# Substitutions in a minibinder against 7,8-dihydroneopterin aldolase

A tyrosine presents its aromatic ring from a strand of 7,8-dihydroneopterin aldolase, a folate-pathway enzyme, here from Bacteroidota. It marks the target site for a 67-residue helical minibinder.

Target sequence: MGLIAIEGLQFYGHHGYYKEEKVLGGQYIVDIYIERDTSKAEVSDHLSDTLNYEDVYKLVKTEMEVHSNLIENVARRVLDKIKGAYKVDHIKVRLSKLNPPLKGTVESVYVELED

Starting binder: GGKTVEELLEELHTLMQEAYEIAGDTEEWWAFYRKLVKKIKANDDPSDEEVEYLIEEAEEFKKKAAQ

Here is the predicted structure of the unmutated complex.
């Protein structure tokens, strides 16, 4: 059993409730943590025996291109797509929105979902 | 007549996406993005003049990024 982490996936997207977010877009970071059996790849050293993070990136990118009002909705879609594409024992997805357009100073807000 | 605020916002949305597709995930892009966000305050409704100005800014950035 191993942990595969893909951290710091950066995206530009137009998610959000506020008009500024929908028009100007925003900066997003996706972090993904997957627990699965890595024993075959540990021995075989074959790319086909591991989770291809380039393919995971493409799945995430597709979901980030679909507009949502709430980052929870985006994070759920990302989690479900990965979970549907791979055999996982546990998955955690953090979706962060950087520098949200709030009247106060806030560096980021995020949601973290796991199954 | 002129364009509605809603039409201008749709135009700005398209321009922002196009500009990002050209510039990519660069420091120039994020500096430009943050400049525009500062000009639109949260919870404020922009006037058509404010949106037209932002469109001009996005068009200028897009041109420079394409060079």
């Amino acid at each position: 059993m191993g942990l595969i982490a893909i951290e710091g996936l950066q995206f530009y997207g137009h998610h959000g409730y506020y008009k500024e977010e929908k028009v100007l877009g925003g900066q997003y970071i996706v972090d993904i943590y997957i627990e699965r059996d890595t024993s075959k790849a540990e021995v075989s050293d074959h790319l086909s025996d591991t989770l291809n993070y380039e393919d995971v990136y493409k799945l995430v990118k597709t979901e980030m291109e679909v507009h949502s009002n709430l980052i929870e909705n985006v994070a759920r879609r990302v989690l479900d797509k990965i979970k549907g594409a791979y055999k996982v024992d546990h998955i955690k997805v953090r979706l962060s929105k950087l520098n949200p357009p709030l009247k106060g100073t806030v560096e980021s807000v995020y949601v973290e979902l796991e199954d | 007549g002129g364009k509605t605020v809603e039409e201008l916002l749709e135009e700005l949305h398209t321009l922002m996406q196009e500009a990002y597709e050209i510039a990519g995930d660069t420091e120039e892009w994020w500096a430009f993005y943050r400049k525009l966000v500062k000009k639109i305050k949260a919870n404020d409704d922009p006037s058509d003049e404010e949106v037209e100005y932002l469109i001009e800014e996005a068009e200028e950035f897009k041109k420079k990024a394409a060079q």

All structures and outcomes here come from computation, not experiment. Residues belong to the binder unless identified as the target's.

## Trial 1: Tryptophan 30 to threonine, asparagine 43 to glutamine

Problem: Does this variant enhance binding to the target?

Solution: Yes, predicted binding improves, making it the working design. The starting binder cannot be placed reliably, whereas this one docks with Thr30 hydrogen-bonded to target Asn99. Gln43 makes no lasting contact, but neither substitution is tested alone.

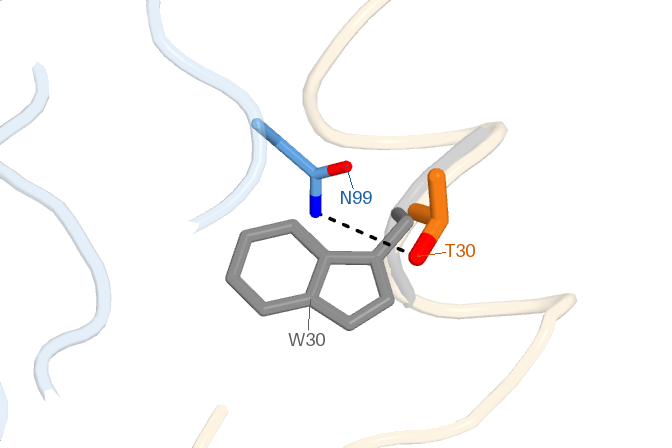
Tryptophan 30 to threonine near target Asn99, with the old binder overlaid on the new pose (old side chain gray, new orange, target blue). These views use one predicted model apiece and draw its polar contacts as dashes; the text follows the consensus of the predictions, so the two can differ.

## Trial 2: Leucine 9 to methionine, tyrosine 33 to glutamate

Problem: Do these substitutions compromise recognition of the target?

Solution: Yes, predicted recognition suffers severely, and docking becomes uncertain. In the working design, Leu9 touches target Val23, while Tyr33 covers target Leu24, Gly25, Gly26 and Asn99. A charge may suit that patch poorly.

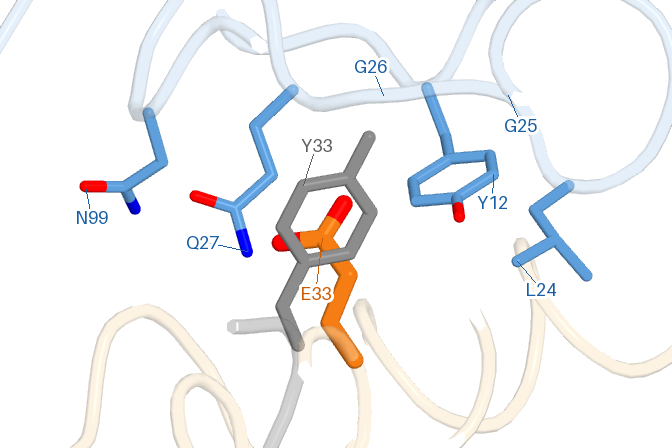
Tyrosine 33 to glutamate near target Leu24, Gly25 and Gly26.

## Trial 3: Leucine 12 to alanine, lysine 41 to glutamate

Problem: Would this pair hurt how the binder sticks?

Solution: Yes, it is predicted to hurt, leaving no dependable placement. Alanine shortens a side chain resting on target Val23, and Glu41 may repel target Glu20.

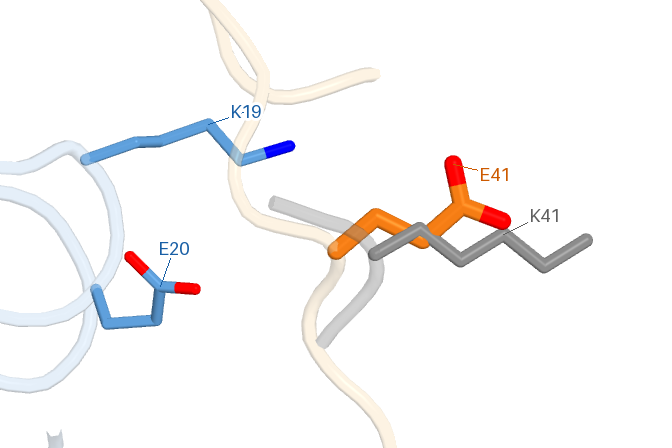
Lysine 41 to glutamate near target Lys19 and Glu20.

## Trial 4: Isoleucine 40 to leucine, lysine 41 to methionine

Problem: Do these substitutions weaken or strengthen the grip?

Solution: They greatly strengthen the modelled grip, and both carry forward. Leu40 keeps isoleucine's partners. Where Lys41 offers a backbone hydrogen bond to target Lys19, Met41 lies against target Glu20, Pro101, Leu102 and Lys103, and Gln43 now bonds to that Lys19. Added nonpolar packing plausibly helps, though either substitution could contribute.

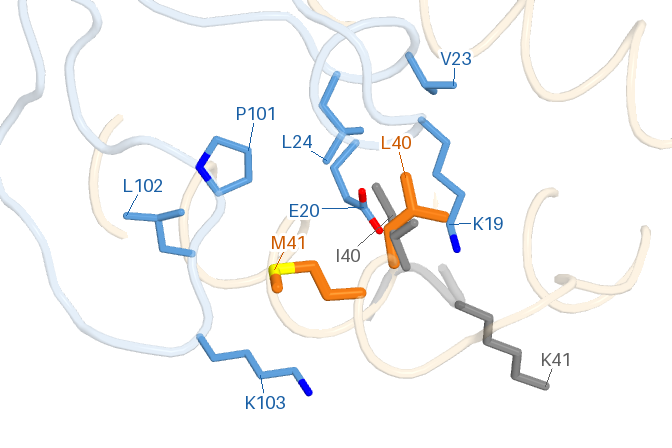
Isoleucine 40 to leucine and lysine 41 to methionine near target Glu20, Leu24 and Pro101.

## Trial 5: Tyrosine 33 to asparagine

Problem: Does this make a better or a worse binder?

Solution: A worse one, by prediction. Asn33 hydrogen-bonds to the backbone of target Leu24, but tyrosine's broad packing and its bond to target Gly25 disappear. Tyr20 and Asp25 also leave target Gln27. The lost coverage probably goes uncompensated here.

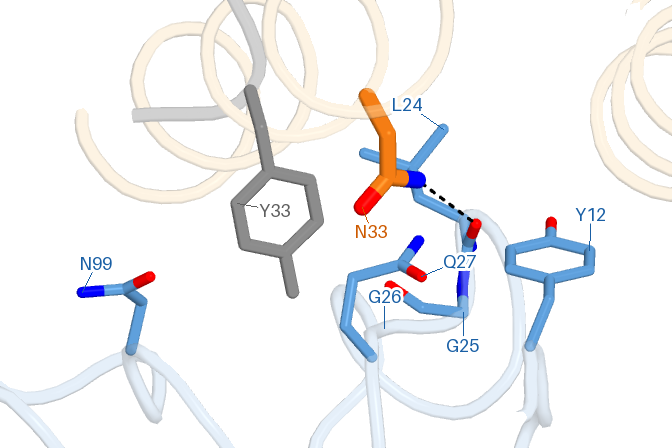
Tyrosine 33 to asparagine near target Leu24, Gly25 and Asn99.

## Trial 6: Glutamine 17 to isoleucine, tryptophan 29 to histidine

Problem: Does this variant enhance binding?

Solution: No, computed binding falls sharply. Both original residues lean on target Tyr12. Ile17 meets target His14 instead, and His29 only grazes target Tyr12 and Gln27, suggesting that uncovering the tyrosine is costly.

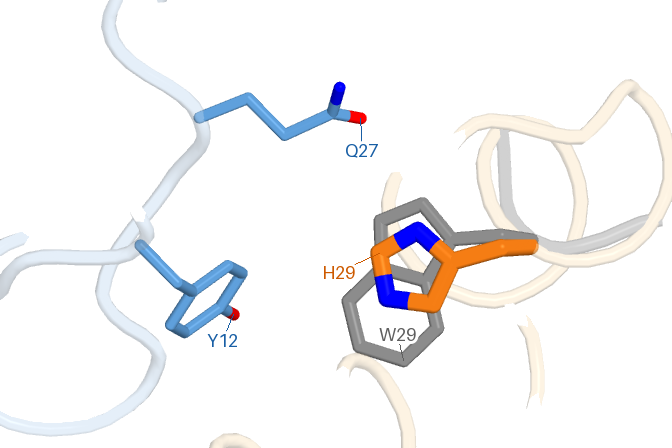
Tryptophan 29 to histidine near target Tyr12 and Gln27.

## Trial 7: Leucine 9 to phenylalanine, leucine 12 to isoleucine

Problem: Does this pair compromise recognition?

Solution: Yes, heavily, in the model. Phe9 still meets target Val23, but Ile12 loses it, keeping only target Leu24. Tyr33 and Leu40 also shed contacts. Both replacements are hydrophobic, so shape seems to matter.

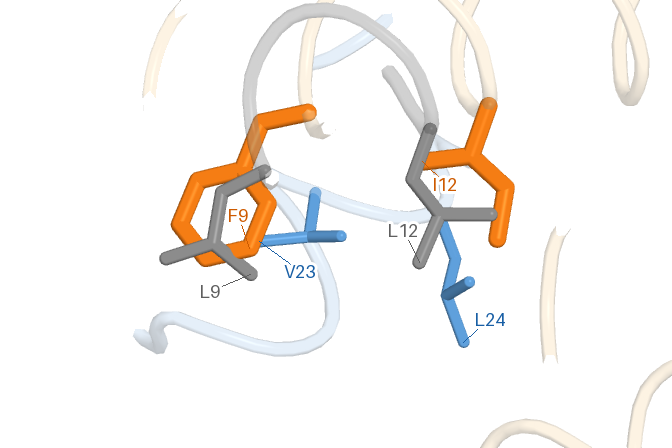
Leucine 9 to phenylalanine and leucine 12 to isoleucine near target Val23 and Leu24.

## Trial 8: Threonine 30 to tryptophan, tyrosine 33 to asparagine

Problem: Would these substitutions hurt how the binder sticks?

Solution: No, they are expected to help, and both join the working design. Thr30 merely brushes the target, whereas Trp30 lies across target Tyr12, Gly26 and Gln27. Asn33 trades ring packing for hydrogen bonds to the backbone of target Leu24 and Gly25. Since Asn33 alone fares worse in trial 5, the gain points to Trp30, perhaps given room by its smaller neighbour.

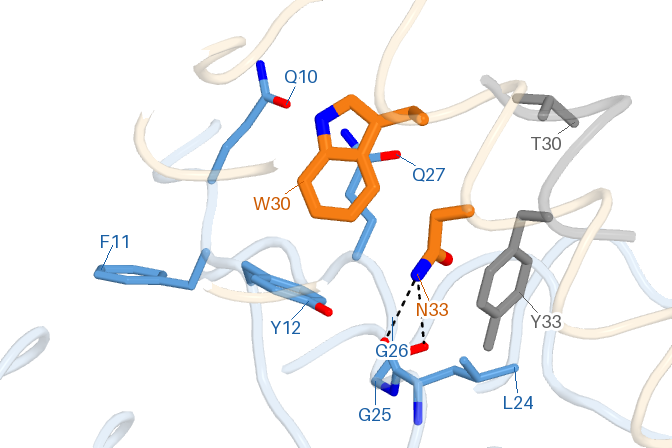
Threonine 30 to tryptophan and tyrosine 33 to asparagine near target Tyr12, Leu24 and Gly25.

## Trial 9: Leucine 36 to arginine, leucine 40 to alanine

Problem: Does this pair weaken or strengthen the grip?

Solution: It drastically weakens the predicted grip, and no trustworthy complex emerges. Both leucines contact target Leu24, so adding charge and removing bulk probably disrupt a hydrophobic cluster.

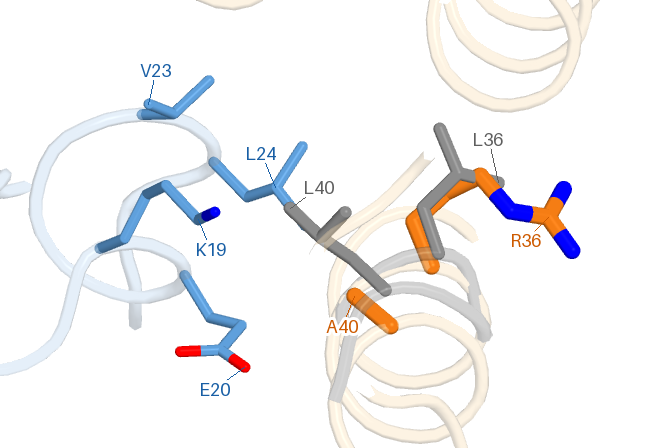
Leucine 36 to arginine and leucine 40 to alanine near target Glu20 and Leu24.

## Trial 10: Tryptophan 29 to valine, tryptophan 30 to valine

Problem: Is the result a better or a worse binder?

Solution: A far worse one, as modelled, with no settled position. Both tryptophans reach target Tyr12. Valines are probably too short, and they also favor helices less.

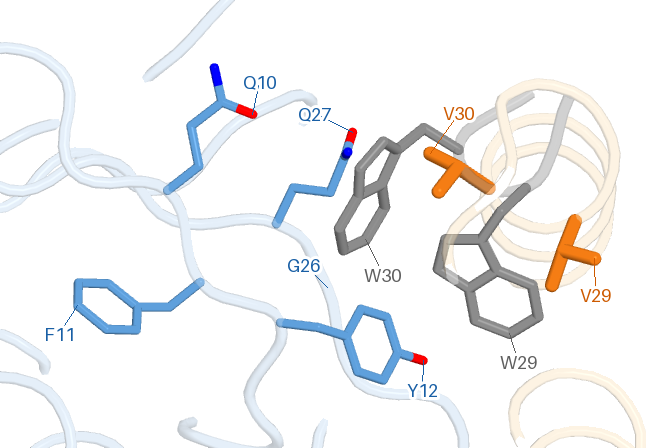
Tryptophans 29 and 30 to valine near target Tyr12, Gly26 and Gln27.

## Trial 11: Glutamine 17 to methionine, tryptophan 30 to histidine

Problem: Does this variant enhance binding?

Solution: No, predicted binding drops steeply, and placement becomes unreliable. Both original residues touch target Tyr12. The smaller, more polar histidine may fail to span tryptophan's patch, though Met17 could share the blame.

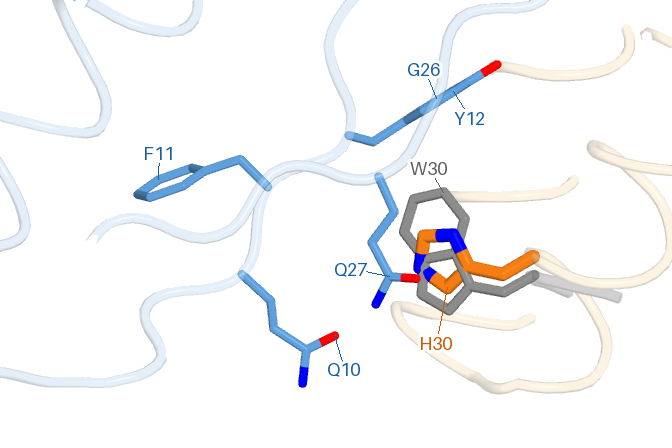
Tryptophan 30 to histidine, overlaid on the earlier pose, near target Tyr12 and Gln27.

## Trial 12: Leucine 12 to lysine, leucine 36 to glycine

Problem: Do these substitutions compromise recognition?

Solution: Yes, computed recognition deteriorates badly, without convincing docking. Between them, the leucines cover target Val23 and Leu24. Lysine likely brings unwelcome charge, while glycine removes a side chain and may loosen the helix.

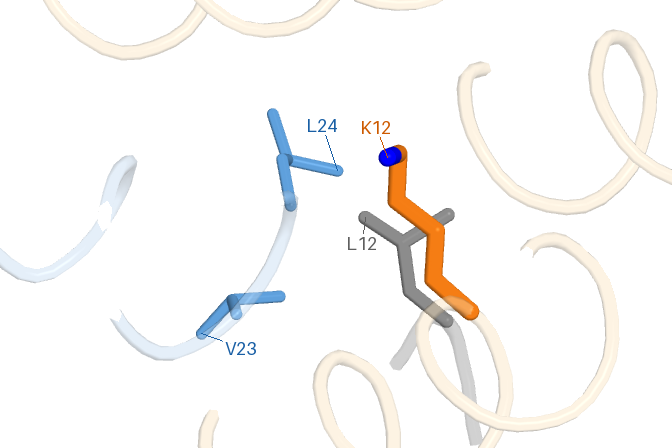
Leucine 12 to lysine, overlaid on the earlier pose, near target Val23 and Leu24.

## Trial 13: Methionine 16 to glutamate, leucine 36 to isoleucine

Problem: Would this pair hurt how the binder sticks?

Solution: Yes, it is predicted to hurt greatly, leaving the arrangement uncertain. Met16 and Leu36 both press against target Leu24. Burying glutamate there is probably costly, and isoleucine's branching may fit poorly.

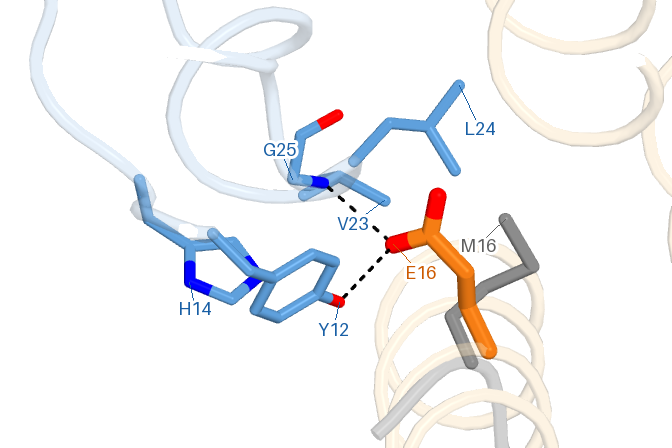
Methionine 16 to glutamate near target His14 and Leu24.

## Trial 14: Glutamine 17 to isoleucine

Problem: Does this substitution weaken or strengthen the grip?

Solution: Neither; the modelled grip is essentially unchanged, so Gln17 stays. Contact shifts from target Tyr12 to target His14. This tolerance implicates His29 in trial 6, although the surrounding design differs.

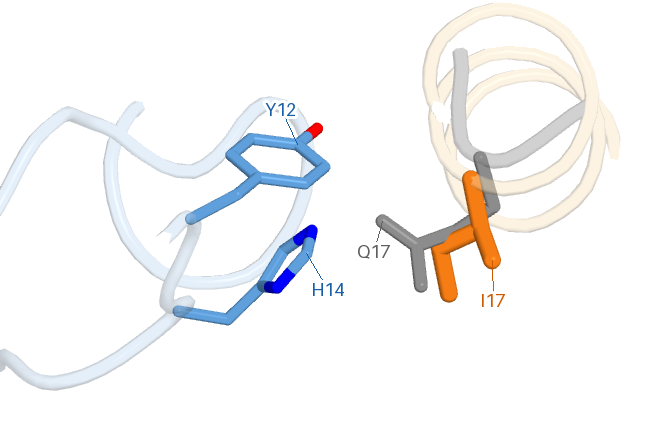
Glutamine 17 to isoleucine near target Tyr12 and His14.

## Trial 15: Glutamine 17 to tyrosine, tyrosine 20 to phenylalanine

Problem: Does this pair make a better or a worse binder?

Solution: A much worse one, by prediction. Tyr17 only skims target Tyr12, which Gln17 rests against, while Phe20 keeps that contact without its hydroxyl. These modest differences do not explain so large a drop.

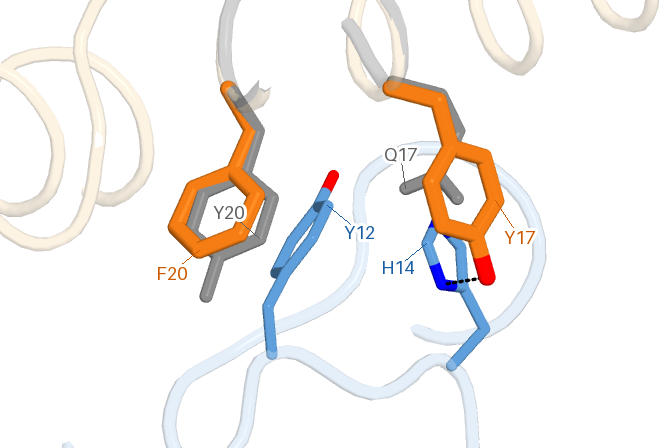
Glutamine 17 to tyrosine and tyrosine 20 to phenylalanine near target Tyr12 and His14.

## Trial 16: Methionine 41 to arginine, glutamine 43 to serine

Problem: Does this variant enhance binding?

Solution: No, predicted binding is about the same, and neither substitution is kept. Arg41 gains a salt bridge to target Glu20 and a hydrogen bond to the backbone of target Pro101, perhaps offsetting lost contact with target Leu102. Ser43 preserves the backbone bond to target Lys19.

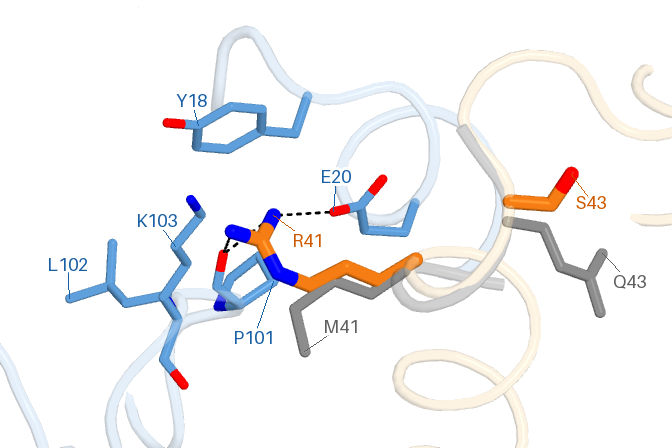
Methionine 41 to arginine and glutamine 43 to serine near target Glu20 and Pro101.

## Trial 17: Tryptophan 29 to phenylalanine

Problem: Does this substitution compromise recognition?

Solution: No, predicted recognition improves, and Phe29 enters the working design. Either ring meets target Tyr12, though Gln17 now loses that contact. The smaller ring may fit more comfortably, but the contacts alone do not explain the gain.

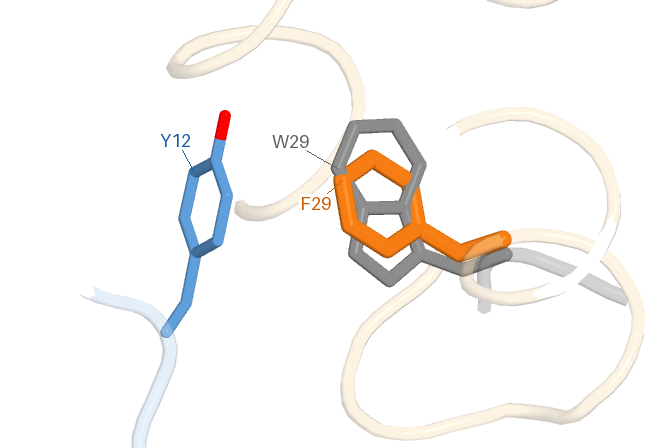
Tryptophan 29 to phenylalanine near target Tyr12.

## Trial 18: Phenylalanine 29 to methionine, tryptophan 30 to tyrosine

Problem: Would these substitutions hurt how the binder sticks?

Solution: Yes, they are expected to hurt badly. Both positions still reach target Tyr12, but Tyr30 misses target Gly26, Asp25 leaves target Gln10, and Val37 leaves target Glu20. This suggests a looser fit across the site.

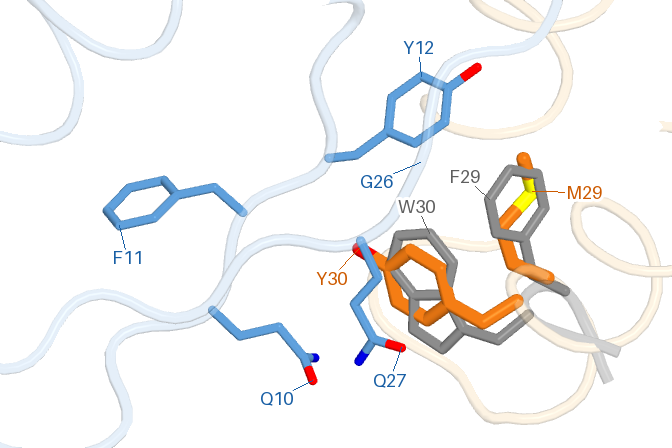
Phenylalanine 29 to methionine and tryptophan 30 to tyrosine near target Tyr12, Gly26 and Gln27.

## What this target wants

The best design comes from trial 17 and is predicted to bind far better than the start, with a confidently modelled interface. It carries Phe29, Asn33, Leu40, Met41 and Gln43, with the original Trp30 restored.

Final binder: GGKTVEELLEELHTLMQEAYEIAGDTEEFWAFNRKLVKKLMAQDDPSDEEVEYLIEEAEEFKKKAAQ

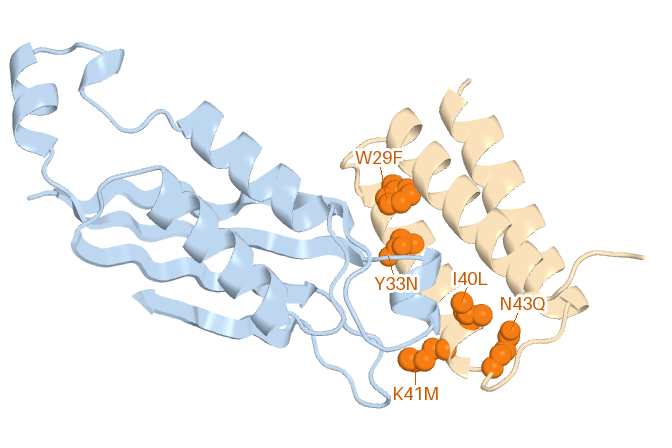
The final complex, with the target pale blue, the binder pale orange and side chains that differ from the start as orange spheres.

The predictions favor a hydrophobic cradle around target Val23 and Leu24, formed by Leu9, Leu12, Met16, Leu36, Val37 and Leu40. Around target Tyr12 they favor aromatic rings: Tyr20, Phe29 and Trp30. His13 and Asn33 hydrogen-bond to the target's backbone, though Asn33 is favored only alongside Trp30. Position 41 suits a long side chain reaching target Glu20 and Pro101, with methionine and arginine variants comparable, and position 17 accepts glutamine or isoleucine.

The predictions argue against charge, truncation or altered branching in the cradle, and against valine or histidine at positions 29 and 30. These cautions rest on paired substitutions, so they apply more firmly to each patch than to any single residue.